Substitutions in a nanobody designed against an Ig-like domain

The target is an Ig-like domain-containing protein, and the sequence used here may represent a single domain of it.

Target sequence: MNKIRFILGEDKHVKLLVRSPNDEPFTILTASYELARYTDIVVQGECDINEHYLDCKIAPKEKGTHILEVTYTVADSIRKARIEVEVV

Starting nanobody (VHH, 120 residues): EVQLVESGGGVVQPGGSLRLSCAASGFTIGDYPLYWYRQAAGIERELIARIQRSGSIYYVDSVKGRFTISRDNSENTMYLQMNSLRAEDTGLYYCAKMSFSSGGRIYMIWGQGTLVTVSS

Co-folded model of the target and the binder:
Amino acid sequence: MNKIRFILGEDKHVKLLVRSPNDEPFTILTASYELARYTDIVVQGECDINEHYLDCKIAPKEKGTHILEVTYTVADSIRKARIEVEVV
Amino acid sequence: EVQLVESGGGVVQPGGSLRLSCAASGFTIGDYPLYWYRQAAGIERELIARIQRSGSIYYVDSVKGRFTISRDNSENTMYLQMNSLRAEDTGLYYCAKMSFSSGGRIYMIWGQGTLVTVSS
């Protein structure tokens, strides 16, 4: 799982590149994120879509280890990506 | 309460034009991505256009060059200008906004839909 670090109080863009397994063309239709600590969702929102980059602007509210889960749709498929976010 | 109300649908001949409106209340349209979907009989809703907060726009290939999405923040209203209409454009047209429940569920808030019929 990819890991990134924040300092509490930061409000930054997290960008993910979505790839096709066989380099087939695809279009991302919707994208959203949840930032959670343990079972508690701390923040959530929509990601901006720039071709195959998903740009999620997040501002963690608490220190500690969080999971950023990005949910996006391609055609009628729902896909997810997870990033560990450590907030110090 | 967030609400979306579509208008501007009607009956039009092939090659004709219509302008759809999506009046929003309960939120500021410039702060969120907004979407146009359409639904032909017997088919699931299809995303046809999206405008992001930045103003960046997506169109499905079947409408590129014929449809134009726009918004007027002072009227809190999104538009879909539909030109060169074809029979296959017939269907219910919905505007939508993504929303999130306290339990983390993702869902769309829809308007009631406005019917577009393209027939001779």

The target site lies mainly on strands, within the stretches Thr27 to Glu34 and Gln44 to Asn50. It combines the acidic Glu46 and Asp48 with small polar residues and the hydrophobic Leu29 and Ile49. Numbering is sequential along each chain and follows no antibody scheme. All structures and binding effects are predictions, and none of these nanobodies has been made or assayed. Each mutant is compared with the parent sequence, meaning the best design up to that point.

The substitution Q52N, in CDR2, is predicted to be advantageous. Like glutamine, the shorter asparagine hydrogen-bonds to the backbone of target Ile49, but it also rests against target Asp48 and bonds to target Asn50. Nearby, binder Ser54 gains hydrogen bonds to Asp48, and binder Arg53 trades its salt bridge with that residue for a backbone hydrogen bond. This closer fit of the loop may outweigh some packing lost by binder Tyr58 and Phe100. Q52N enters the parent sequence.

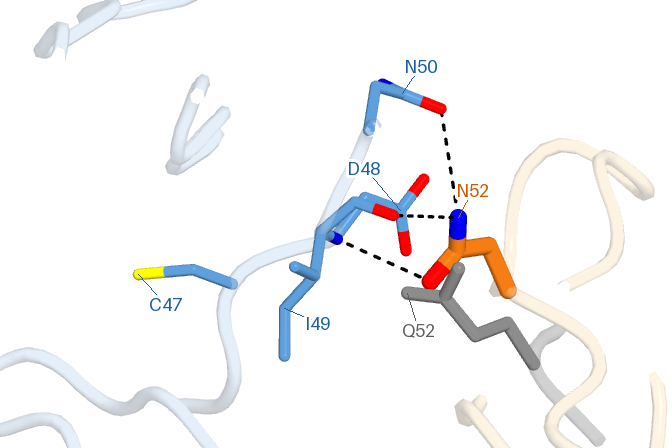
Q52N is shown with target Cys47, Asp48, Ile49 and Asn50, with the old side chain gray, the new one orange and target residues blue. These views use one predicted model apiece and draw its polar contacts as dashes; only those that persist from model to model count as bonds in the text.

Y35W, in CDR1, is predicted to be severely damaging. The parent tyrosine lies against target Thr30 and Glu46 and hydrogen-bonds to the latter. The mutant has no reliable placement on the target, possibly because the bulkier indole cannot reproduce that geometry.

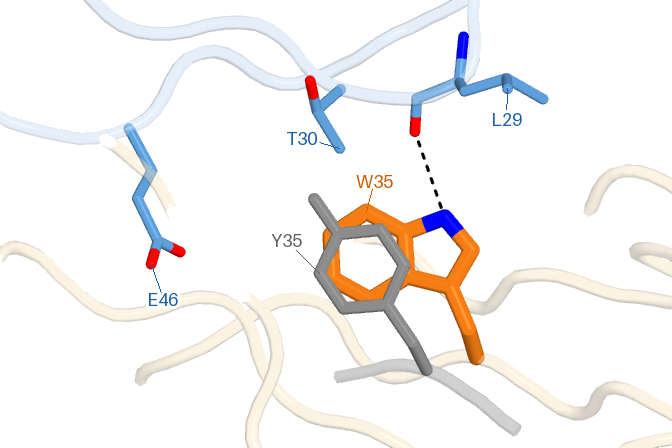
Y35W is shown with target Leu29, Thr30 and Glu46.

With Y35S, computed binding goes down sharply, and no dependable complex emerges. Serine retains a hydroxyl but is probably too short to bring it to target Glu46 or to cover target Thr30.

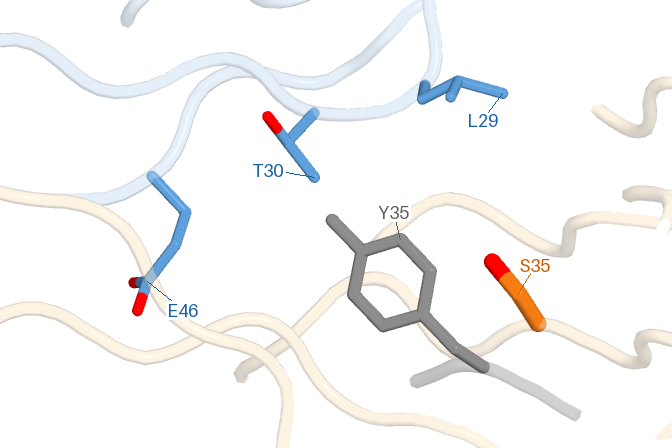
Y35S appears beside target Leu29, Thr30 and Glu46.

The Y35L mutant is far less likely to bind, by the model. Its position on the target is uncertain. Leucine offers a nonpolar surface, but has no group to replace the tyrosine's hydrogen bond to target Glu46.

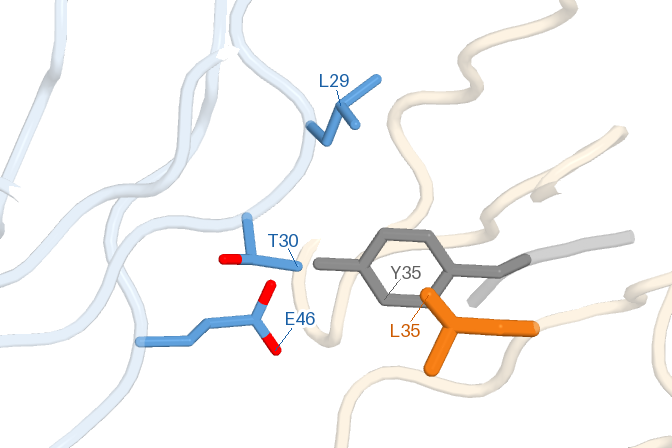
Target Leu29, Thr30 and Glu46 are drawn around Y35L.

N52M is predicted to be tolerated, with essentially no change. Methionine gives up the asparagine's hydrogen bonds and lies against target Asp48 and Ile49. Binder Ser56 switches its bond from target Asn50 to the Ile49 backbone, while binder Tyr58 and Phe100 recover their lost packing. These exchanges appear to balance, and the parent sequence keeps Asn52.

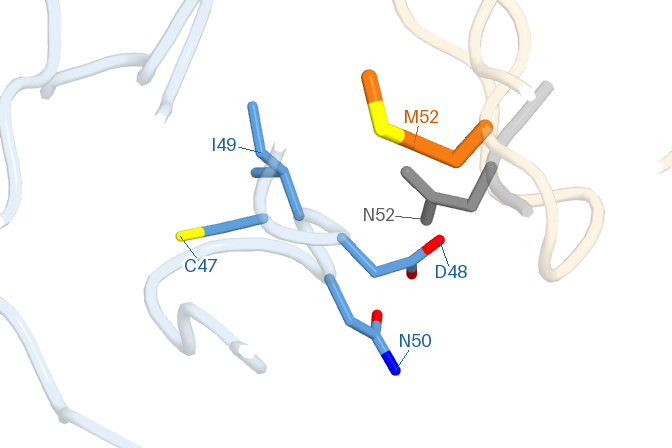
N52M is shown with target Cys47, Asp48, Ile49 and Asn50.

Computed binding goes down steeply with N52D, for which the model finds no convincing arrangement. Aspartate has nearly the shape of asparagine, so a likely cause is the negative charge it places beside target Asp48.

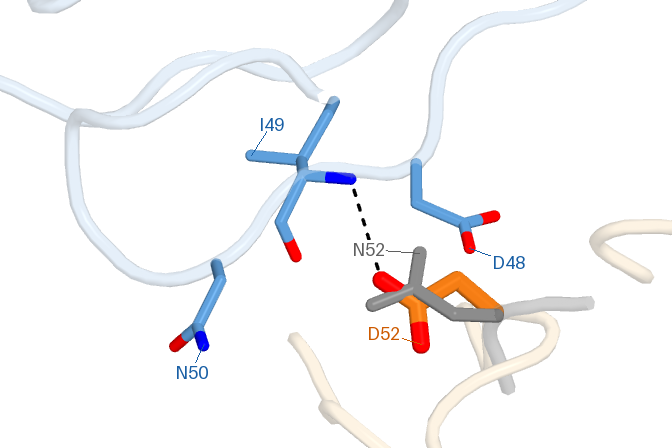
N52D appears beside target Asp48, Ile49 and Asn50.

P33N, in CDR1, makes the nanobody more likely to bind, by the model. Proline only rests against target Glu46. Asparagine keeps that contact, hydrogen-bonds to Glu46 through both side chain and backbone, and bonds to the backbone of target Cys47. Binder Arg53 also regains its salt bridge to target Asp48 in place of the backbone bond. The gain plausibly comes from putting hydrogen-bond donors, which proline lacks, next to an acid. P33N joins Q52N in the parent sequence.

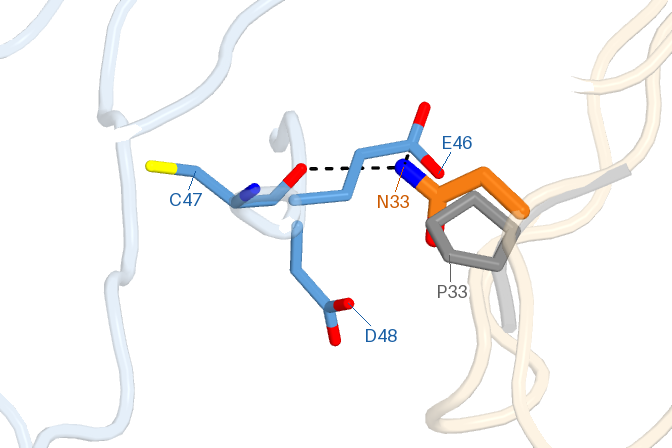
P33N is shown with target Glu46, Cys47 and Asp48.

R50I, in CDR2, is predicted to be strongly damaging. Arginine hydrogen-bonds to the backbone of target Ile28 and Leu29 while lying against target Ile49, and isoleucine preserves only the Ile49 contact. Binder Asn33 and Tyr35 also lose side-chain bonds to target Glu46, suggesting that the arginine helps align the wider interface.

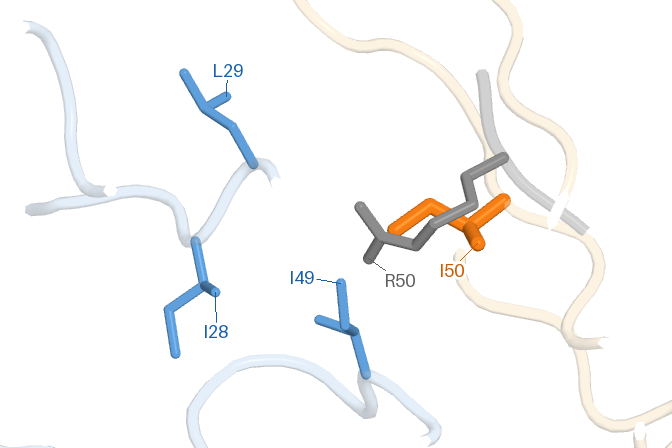
Target Ile28, Leu29 and Ile49 are drawn around R50I.

The charge reversal R50E leaves the nanobody much less likely to bind, by the model, and without a well-defined complex. Glutamate cannot donate hydrogen bonds to the target's backbone carbonyls, and the acidic site may also repel it.

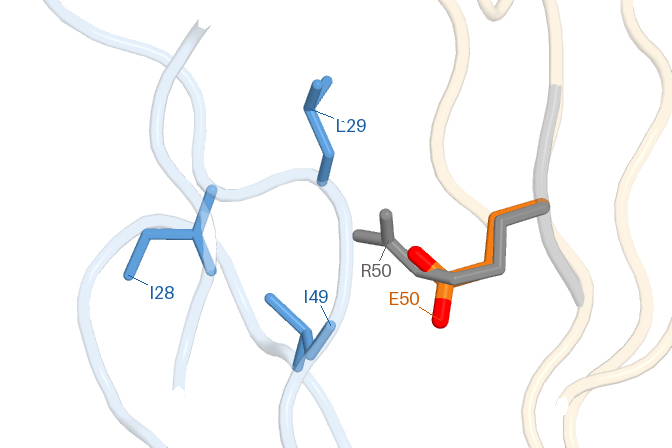
R50E, laid onto the earlier design's pose, is shown with target Ile28, Leu29 and Ile49.

For N33D, computed binding goes down by a wide margin. The mutant cannot be placed with confidence, but replacing a donor amide with a carboxylate would be expected to turn a hydrogen bond with target Glu46 into repulsion.

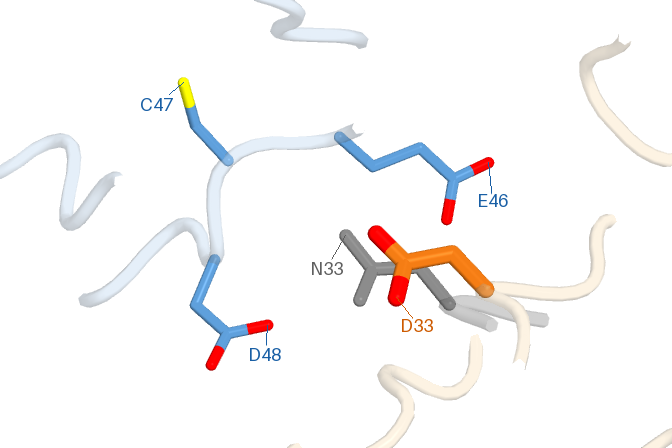
N33D appears beside target Glu46, Cys47 and Asp48.

With R53K, in CDR2, computed binding goes up. Lysine makes the same hydrogen bond to the backbone of target Glu46 and the same salt bridge to target Asp48 as arginine, so the contacts do not explain the gain. The parent sequence now carries P33N, Q52N and R53K.

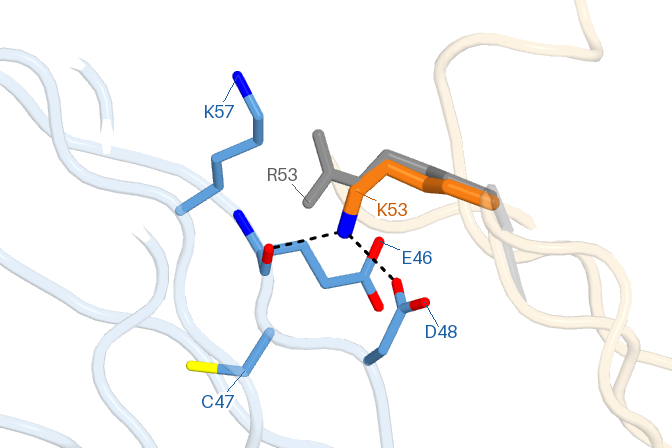
R53K is shown with target Glu46, Cys47, Asp48 and Lys57.

S102P, in CDR3, is predicted to be tolerated, with no clear gain or loss. Neither serine nor proline touches the target consistently. Binder Phe100 picks up contact with target Glu46 as binder Met98 loses contact with target Ser32. The substitution is not carried forward.

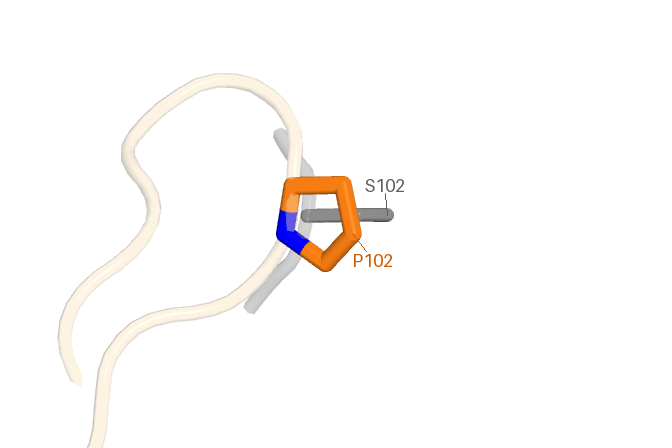
S102P is shown with no target residue close enough to draw.

By the model, the R50M mutant is far less likely to bind, and its orientation is unresolved. Methionine is long and flexible like arginine, but lacks the charged tip that bonds to the target backbone, so length alone seems insufficient.

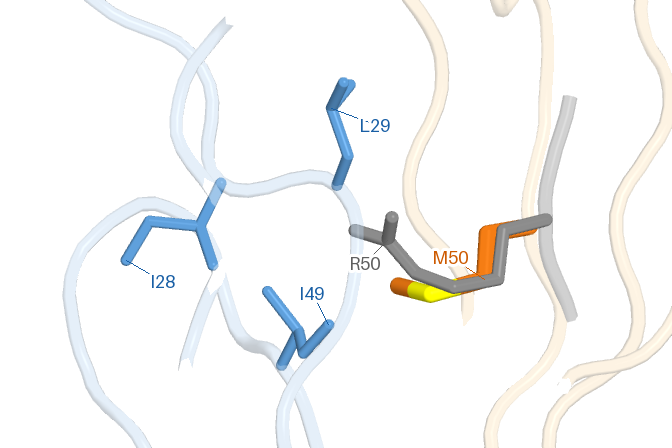
R50M appears beside target Ile28, Leu29 and Ile49.

K53E is predicted to be highly damaging. The lysine's salt bridge and hydrogen bond disappear, and glutamate only grazes target Asp48, consistent with repulsion between like charges. The disturbance spreads to binder Asn33, Arg50 and Asn52, which lose hydrogen bonds to target Glu46, Ile28 and Asn50, respectively.

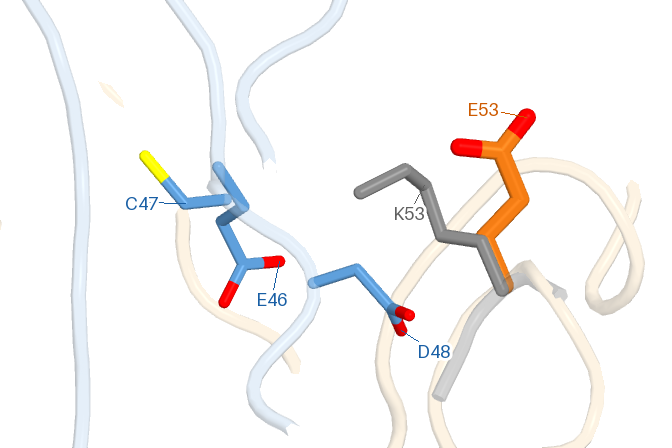
Target Glu46, Cys47 and Asp48 are drawn around K53E.

Computed binding goes down sharply with Y35F. The ring still meets target Thr30, but the hydrogen bond to target Glu46 is gone, and binder Asn33 now bonds to that glutamate through its backbone instead of its side chain. Because only the hydroxyl is removed, this mutant points to that group as a key part of the tyrosine's contribution.

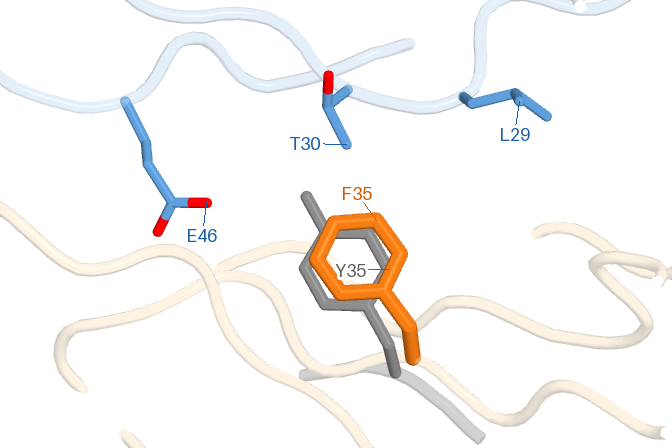
Y35F is shown with target Leu29, Thr30 and Glu46.

F100H, in CDR3, makes the nanobody less likely to bind, by the model. Phenylalanine spans target Ser32, Gln44 and Gly45, whereas histidine reaches only Gln44. The smaller, more polar ring probably covers this patch less well, and new contacts elsewhere, including binder Ile106 with target Thr71, do not compensate.

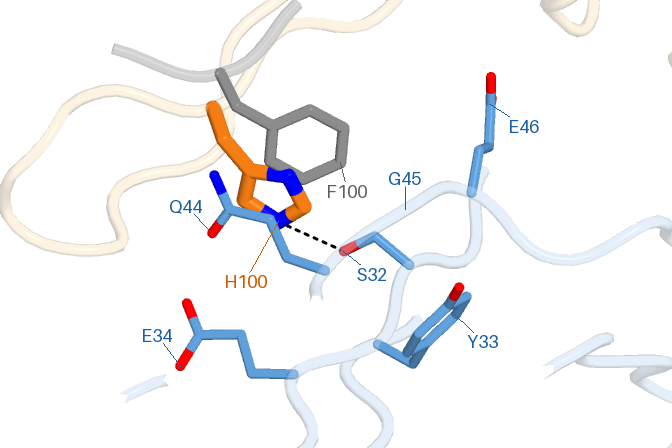
F100H appears with target residues including Ser32, Gln44, Gly45 and Glu46.

R50F is predicted to be severely damaging. Phenylalanine maintains contact with target Ile49 but cannot bond to the backbone of target Ile28 and Leu29. As with isoleucine, binder Asn33 and Tyr35 lose their side-chain bonds to target Glu46. Tyr35 bonds to the Leu29 backbone instead, apparently a poor exchange.

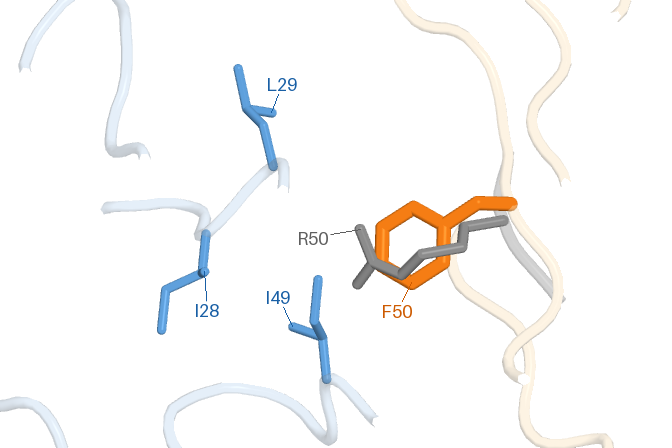
R50F is shown with target Ile28, Leu29 and Ile49.

With M98W, in CDR3, computed binding goes down greatly. Methionine fits against target Thr30, Ser32 and Glu46, while tryptophan touches only Thr30. Binder Lys53 also loses its salt bridge to target Asp48, and binder Ser54 its backbone bond to the same residue. The rigid indole may be too large to let the neighboring loops settle.

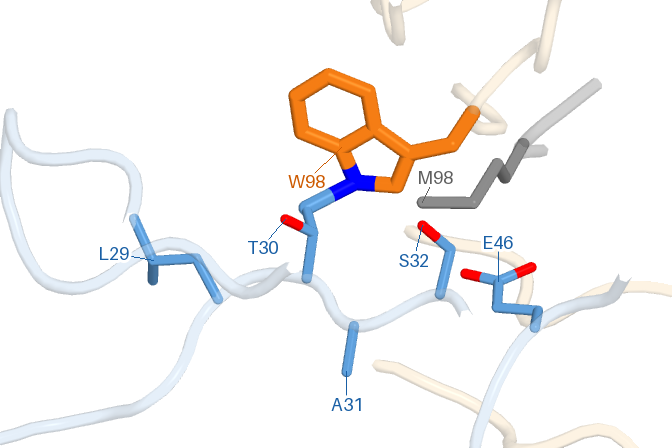
M98W appears with target residues including Thr30, Ser32 and Glu46.

The best design overall carries P33N, Q52N and R53K. By the model, it is far more likely to bind than the starting nanobody, and its interface is predicted with confidence.

Final sequence: EVQLVESGGGVVQPGGSLRLSCAASGFTIGDYNLYWYRQAAGIERELIARINKSGSIYYVDSVKGRFTISRDNSENTMYLQMNSLRAEDTGLYYCAKMSFSSGGRIYMIWGQGTLVTVSS

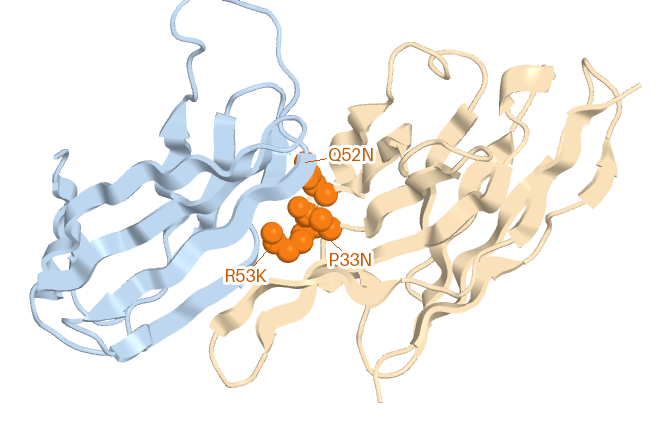
The final complex is shown with the target pale blue, the binder pale orange and the side chains that differ from the start as orange spheres.

The predictions favor a binder that surrounds target Glu46 and Asp48 with hydrogen-bond donors and positive charge. On the binder, this means asparagine at 33, tyrosine with its hydroxyl at 35, and a basic residue at 53, preferably lysine. Binder position 52 accepts asparagine or methionine, both of which lie against target Asp48. Binder Arg50 links both stretches of the site, and no replacement tried makes up for its bonds to the target backbone. In CDR3, flexible Met98 and nonpolar, aromatic Phe100 supply packing, while position 102 tolerates proline. The predictions disfavor acidic side chains at binder positions 33, 50, 52 and 53, hydrophobic replacements at 50, tryptophan at 35 or 98, and histidine at 100.